# Side chains at the interface of a minibinder with CoiA

The starting design was a 65-residue minibinder that lay against its target, the competence protein CoiA from Paenibacillus, mainly through its second helix. Nothing was tested at the bench: all structures and effects on binding here are computed.

Target sequence: MTNYAIDKVLGKKFNIEEWSKNCQNRSIGECPICDEDVFIKADKSPNRSTHFSHYPNSKCPTIKGNRRPFVDLAPSEIDEENAIQIKSYVIENLYAIYLKCNSLADGIKFNVFRDLIITFNQKNIWNYKGLTLKYIPYILLTCRDKFPKNESGFRKDDFYFVFEPNMRYGDDLWNKPHKVKQKIWKVLLSNGNFEEYEILDEWIIEPEWFKTTRDRIQDTIK

Starting binder sequence: MSEAQKELAKVRKALEKLRKAIIKGYKENEGNEVAIAILDKAKQGQQVAMFALENSEEIVKEEEQ

Predicted structure:
Amino acid sequence: MTNYAIDKVLGKKFNIEEWSKNCQNRSIGECPICDEDVFIKADKSPNRSTHFSHYPNSKCPTIKGNRRPFVDLAPSEIDEENAIQIKSYVIENLYAIYLKCNSLADGIKFNVFRDLIITFNQKNIWNYKGLTLKYIPYILLTCRDKFPKNESGFRKDDFYFVFEPNMRYGDDLWNKPHKVKQKIWKVLLSNGNFEEYEILDEWIIEPEWFKTTRDRIQDTIK
Amino acid sequence: MSEAQKELAKVRKALEKLRKAIIKGYKENEGNEVAIAILDKAKQGQQVAMFALENSEEIVKEEEQ
């Protein structure tokens, strides 16, 4: 079950309500994550609603049994010099990395964040050629199979994070950026609905509005 | 319980009160974009403080064993 599909005629993503208004007479769409065909399923049960459904034998990671950890993907090429640099850079920027993970996971406990880093380190993703700080928070979130609802006071559901399923190498994510969707999805375990997030570099750099604040503070202490 | 543990417990109670107030705020302000933006910042602050508290609690336990 998914909450969105791409209409192949209009080339746009719609939820069920939008689909009925804009995509009348078309019953097959495309999953935004796996690109497989999905069909509209109207359920006769009073406890279930109309939704998008994958066909049998789907490989989509929104199906619980299909999830593959990103950290299990091999590198196409390694770079040990960069590995040393990116480790150091991660330590220097650990707070910013934590904030991004925390925002996406609706709260993340200290021991959980530490365990994400341990898993990342044990899999030695550090040495994947071309790795930069931009991708670190998103890869960390995929190191864990499940973020339970009760682990954080603000979560409404259990969830996990996935990238698109068709990358051959882990480093395709940043070495082939125009061939990879540059997105991460939060998949709700209760129903397979998902939230889509862009992989962005913006939290690593200072926001534009803060530059003025910094300059004004600097002037007061000179 | 040590003085350090007592102080951390007080901080924990305060942070739980803040969490409940934030949740109530979201419920009372559905559709109010300005209020939701303020609540989003309060939520992040509460979560960061809770993260720091959890780390501090581990340190104090280790030192007092």

Binder residues Arg19, Ile22 and Ile23 from the first helix joined Lys43, Gln46 and Gln47 from the second around Phe154, on a target loop. Farther along, binder Phe51 rested against target Tyr98, Lys109, Phe110 and Phe113, and binder Glu58 formed a salt bridge with target Arg114. Each variant was made from the best design so far, called the template, and compared with it.

## The loops bearing Phe154 and Asp106

With alanine in place of binder Ile22, the variant was predicted to bind worse than the template. Both side chains touched target Phe154, but alanine offers only a methyl group. It probably covered less of the aromatic ring than the branched isoleucine had.

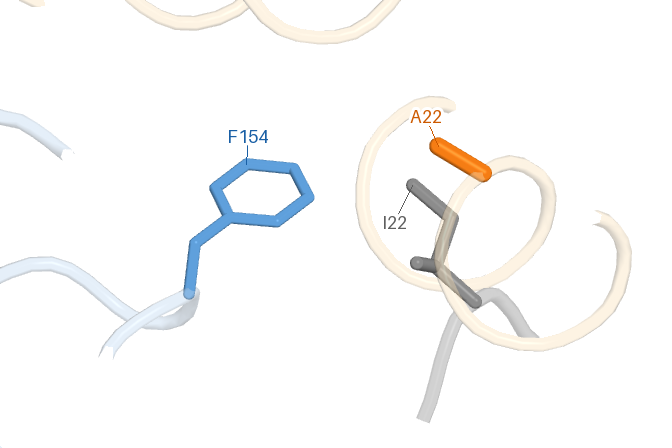
Alanine in place of Ile22 beside target Phe154, with the old side chain gray, the new one orange and target residues blue. Here and below, any dashes link polar atoms that lie close in one sampled model; the text goes by what most predictions agree on, which may be fewer bonds.

Histidine in place of binder Lys43 sent modelled binding sharply downward. The lysine had formed a salt bridge with target Asp106 while lying against Phe154. Histidine is shorter and mostly uncharged at neutral pH, so it would be a poor substitute in either role. That remains an inference, since the variant could not be positioned reliably.

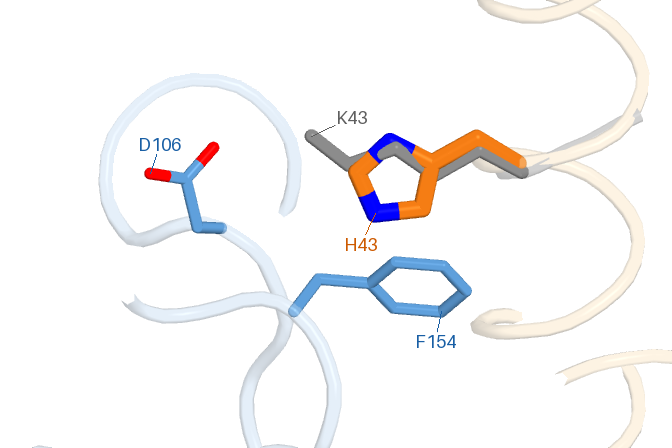
Histidine in place of Lys43, overlaid on the earlier design's pose, with target Asp106 and Phe154.

With histidine in place of binder Gln47, the predicted interaction was weakened. Glutamine had hydrogen-bonded to target Asn102 and the backbone of Asp106. Histidine kept the backbone bond, added one to the backbone of Gly107 and still touched Phe154, but no longer bonded to Asn102. The new bond apparently did not compensate, suggesting that the flexible amide suited this polar spot better than a ring.

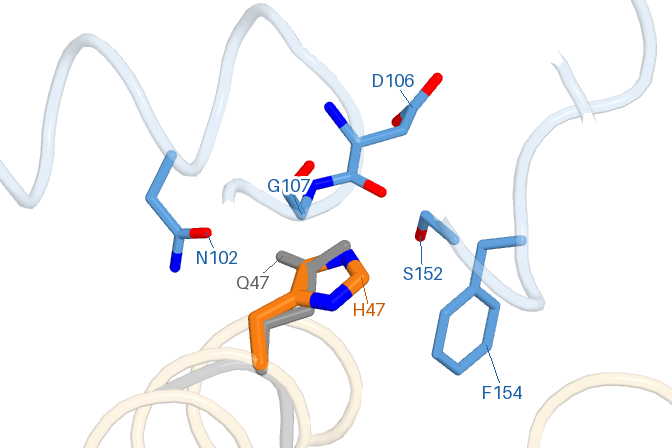
Histidine in place of Gln47, with the old binder overlaid on the new pose, among target Asn102, Asp106, Gly107 and Phe154.

## The helical face around Tyr98 and Phe110

The variant with tyrosine in place of binder Val48 showed essentially unchanged predicted binding. Valine had touched target Tyr98, and tyrosine also reached Trp209 and Phe210. The contacts do not explain why this wider reach brought no benefit. The template kept valine.

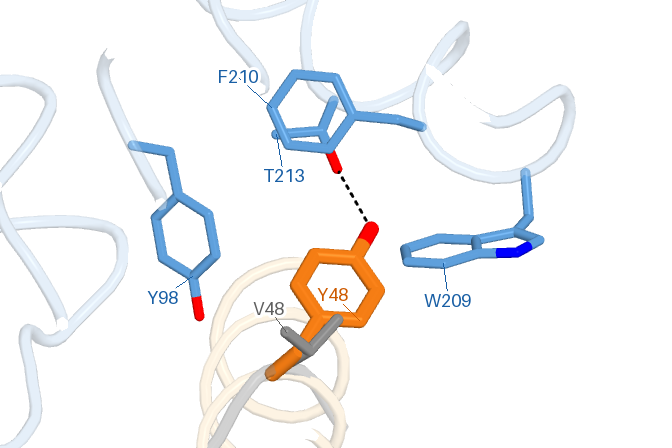
Tyrosine in place of Val48, with the old binder overlaid on the new pose, near target Tyr98, Trp209 and Phe210.

Valine in place of binder Lys43, together with phenylalanine in place of Val48, came out far below the template in computed affinity. Val43 still touched target Phe154 but could not form the salt bridge to Asp106, while Phe48 met Tyr95 as well as Tyr98. Losing the charge is a plausible cause, consistent with the earlier histidine result, but the phenylalanine may have contributed too.

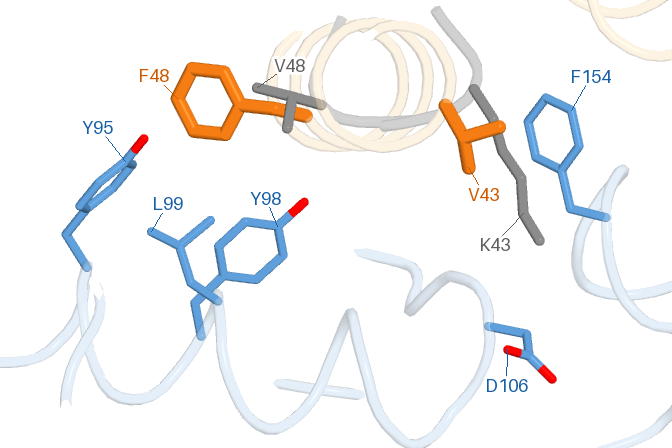
Valine in place of Lys43 and phenylalanine in place of Val48, with target Tyr95, Tyr98, Leu99, Asp106 and Phe154.

With phenylalanine in place of binder Asn55, the variant was predicted to bind better than the template. Asparagine had touched only target Phe110. The ring kept that contact and extended to Thr212, Thr213 and Arg216, on a helix near the target's C-terminus. It probably buried more surface, since threonine methyl groups and the aliphatic stem of arginine can both accommodate an aromatic neighbor.

This variant became the template. In its structure, binder Val48 also touched target Trp209, and binder Glu62 formed a salt bridge with Arg216.

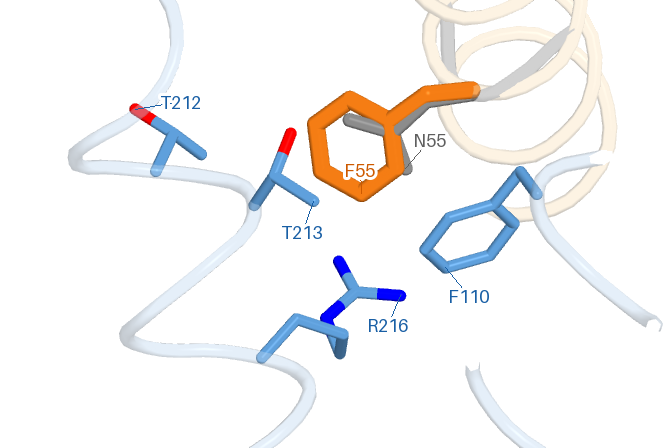
Phenylalanine in place of Asn55, with the old binder overlaid on the new pose, beside target Phe110, Thr212, Thr213 and Arg216.

## The rim of the Phe154 site

Phenylalanine in place of binder Gln46 lowered modelled binding considerably. Like the glutamine, it lay against target Phe154. However, binder Gln47 lost its contact with Phe154, and binder Arg19 lost its contact with target Gly153. The bulky ring seems to have disturbed its neighbors' fit, at a cost that an aromatic pairing could not offset.

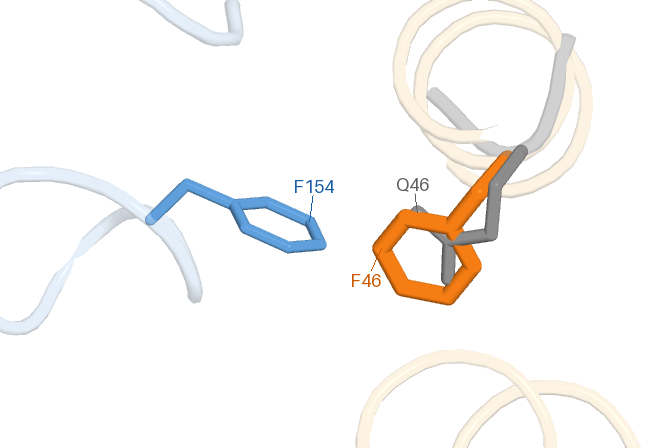
Phenylalanine in place of Gln46, next to target Phe154.

## The second helix, from Lys109 across to Trp209 and Arg216

With phenylalanine in place of binder Val48 and tyrosine in place of Glu54, the predicted interaction was greatly weakened. Valine had sat against target Tyr98 and Trp209, while glutamate had lain along Lys109 and hydrogen-bonded to the backbone of Phe110. No dependable pose emerged, so the new contacts are unknown. Both variants containing Phe48 had fared badly, but each carried another replacement, and tyrosine alone had been tolerated there earlier.

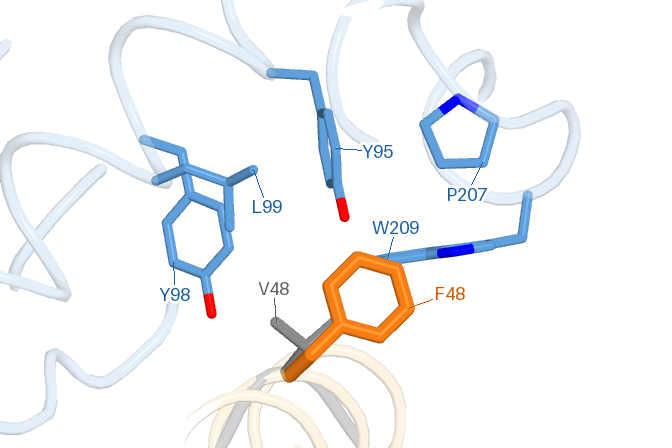
Phenylalanine in place of Val48, overlaid on the earlier design's pose, near target Tyr95, Tyr98, Leu99 and Trp209.

The variant with methionine in place of binder Ala52 and leucine in place of Ile59 showed improved predicted binding. Alanine had touched target Trp209, and the longer methionine reached Phe210 as well, although binder Phe51 gave up its contact with Trp209. Leu59, like the isoleucine, only grazed Arg216. A flexible, nonpolar side chain settling against aromatic rings is an appealing explanation, but neither replacement was tried alone. Both were carried into the new template.

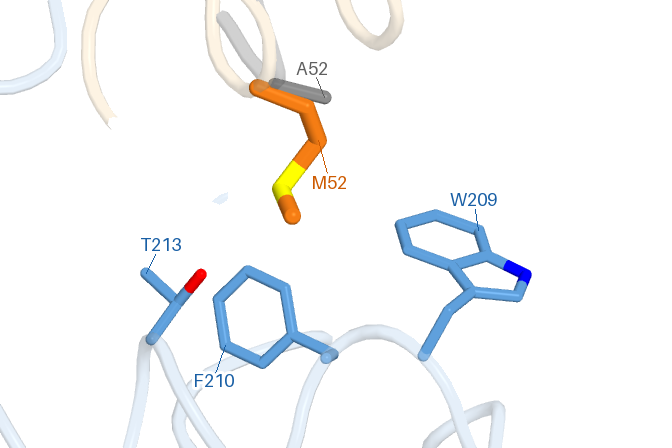
Methionine in place of Ala52, with target Trp209, Phe210 and Thr213.

Methionine in place of binder Val48, combined with phenylalanine in place of Glu62, gave much lower computed affinity than the template. Met48 touched target Tyr95 instead of Tyr98 and Trp209, and binder Gln44 came away from Leu99. Phe62 lost the salt bridge to Arg216 and found no lasting partner. Either change could have been responsible.

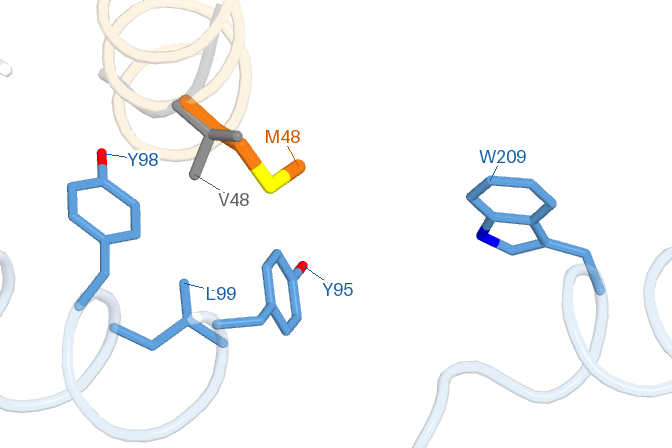
Methionine in place of Val48, with target Tyr95, Tyr98, Leu99 and Trp209.

With only phenylalanine in place of binder Glu62, the variant was predicted to bind far worse than the template. Again the salt bridge to target Arg216 disappeared and the ring made no consistent contact, suggesting that the negative charge mattered at this end of the helix. This replacement was enough to produce a large loss, so the preceding variant said little about Met48 itself.

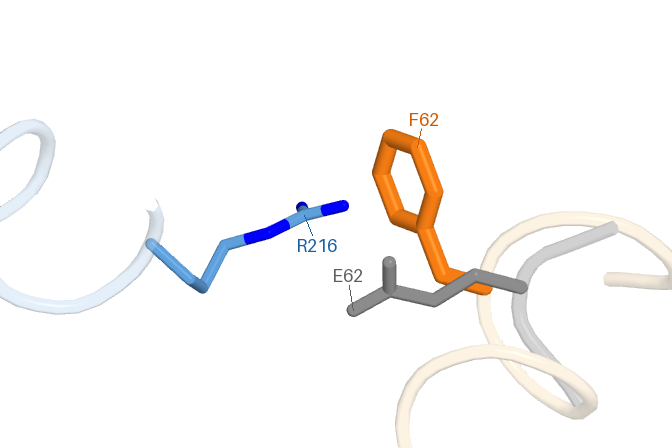
Phenylalanine in place of Glu62, near target Arg216.

Aspartate in place of binder Phe55, with isoleucine restored in place of Leu59, moved modelled binding downward. Asp55 still touched target Phe110, gained a hydrogen bond to Thr213 and a salt bridge with Arg216, and lost Thr212. Ile59 sat more fully against Arg216, and contact with Thr213 passed from binder Phe51 to Met52.

The new polar bonds may not have repaid the cost of stripping water from a carboxylate and giving up the ring's surface. That fits the earlier advantage of phenylalanine over asparagine, though position 59 could also have played a part.

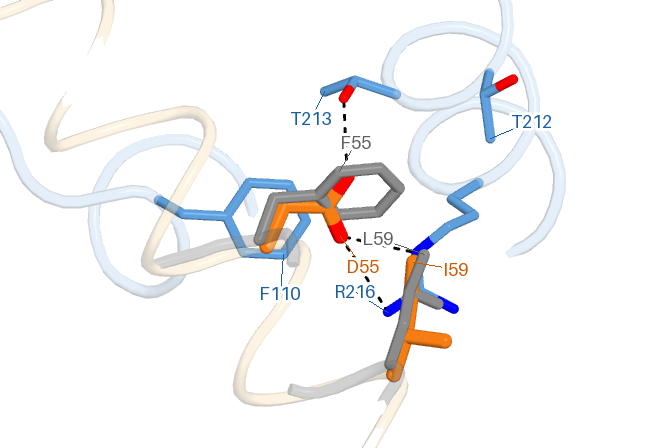
Aspartate in place of Phe55 and isoleucine in place of Leu59, with target Phe110, Thr212, Thr213 and Arg216.

## The edges beside Leu99 and Lys109

With leucine in place of binder Gln44 and aspartate in place of Ser56, the predicted interaction was severely weakened. Glutamine had rested on target Leu99, whereas leucine only brushed Leu99 and Asn102. Neither residue at position 56 kept a contact with the target.

Elsewhere, binder Val48 lost Tyr98 and Trp209, Phe51 lost Phe210, and binder Lys41 came against Trp209, suggesting that the helix had shifted. Leucine could have altered the fit, or aspartate, a poor helix former, could have affected the helix itself.

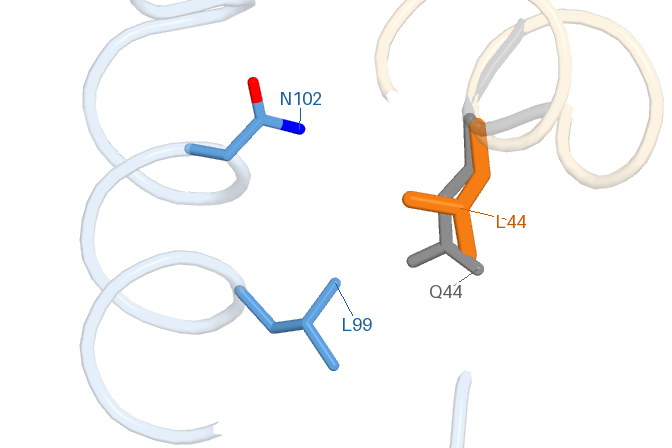
Leucine in place of Gln44, with the old binder overlaid on the new pose, beside target Leu99 and Asn102.

The variant with aspartate in place of binder Glu54 showed about the same predicted binding as the template. The shorter side chain only skimmed target Lys109 and Phe110, and the hydrogen bond to the Phe110 backbone was gone. That bond therefore looked dispensable, at least while a negative charge stayed near Lys109. The template kept glutamate.

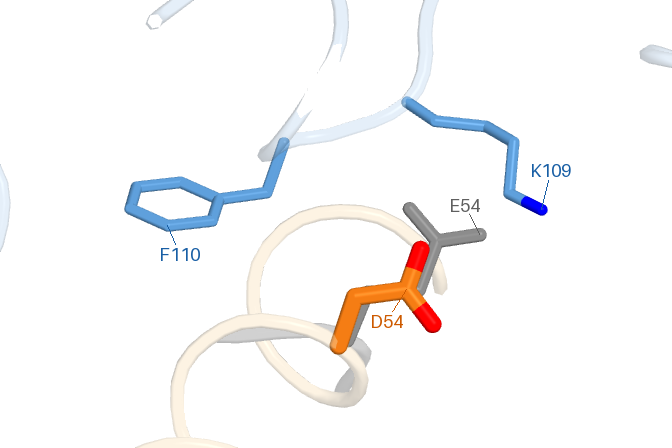
Aspartate in place of Glu54, near target Lys109 and Phe110.

Valine in place of binder Glu54 reduced computed affinity. It sat against target Lys109 and Phe110 without the backbone hydrogen bond, and binder Met50 also met Lys109. Binder Arg12 now lay close to that lysine, bringing like charges together. Since aspartate had lost the same bond harmlessly, the likelier problem was removing the negative charge between these positive groups.

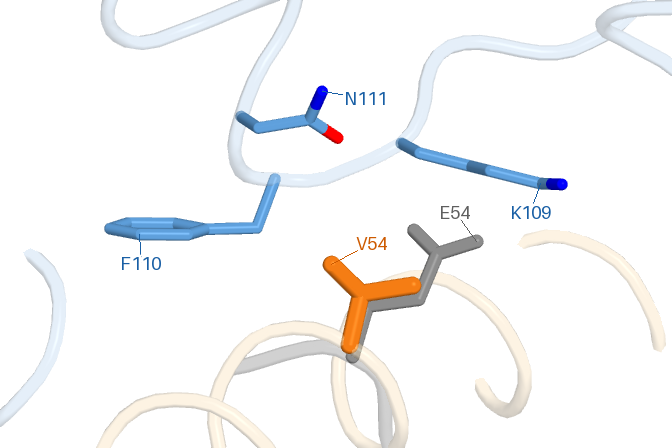
Valine in place of Glu54, with target Lys109, Phe110 and Asn111.

## The interface as a whole

The best design carried phenylalanine in place of Asn55, methionine in place of Ala52 and leucine in place of Ile59. It was predicted to bind far better than the starting design, with a confidently modelled interface.

Final binder sequence: MSEAQKELAKVRKALEKLRKAIIKGYKENEGNEVAIAILDKAKQGQQVAMFMLEFSEELVKEEEQ

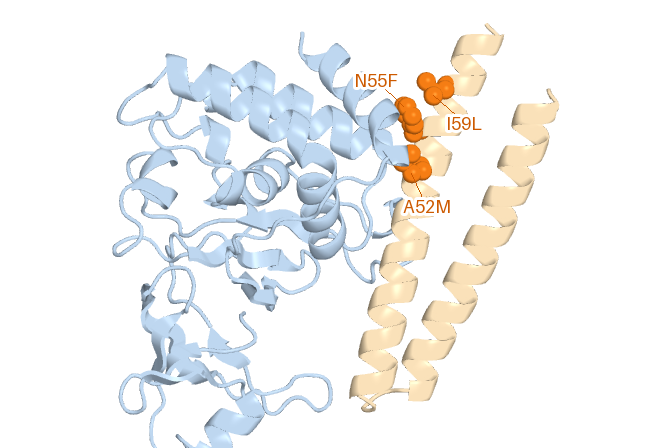
The final complex, with the target pale blue, the binder pale orange and side chains differing from the start as orange spheres.

The predictions favored a nonpolar center on the binder's second helix. Phe51 stayed in the middle throughout and was never varied. Position 55 did best with an aromatic ring spanning target Phe110 and the helix bearing Thr213, while Met52 against target Trp209 and Phe210 was favored in combination with Leu59. Valine sufficed at position 48.

Around target Phe154, the predictions favored a substantial nonpolar side chain at binder position 22 and glutamines at 46 and 47, the latter bonding to target Asn102. They also favored complementary charges: binder Lys43 for target Asp106, binder Glu62 for target Arg216, and either acidic residue at 54 near target Lys109. The changes to avoid, by these predictions, were removing those charges, shrinking position 22, and putting rings at 46 or 47.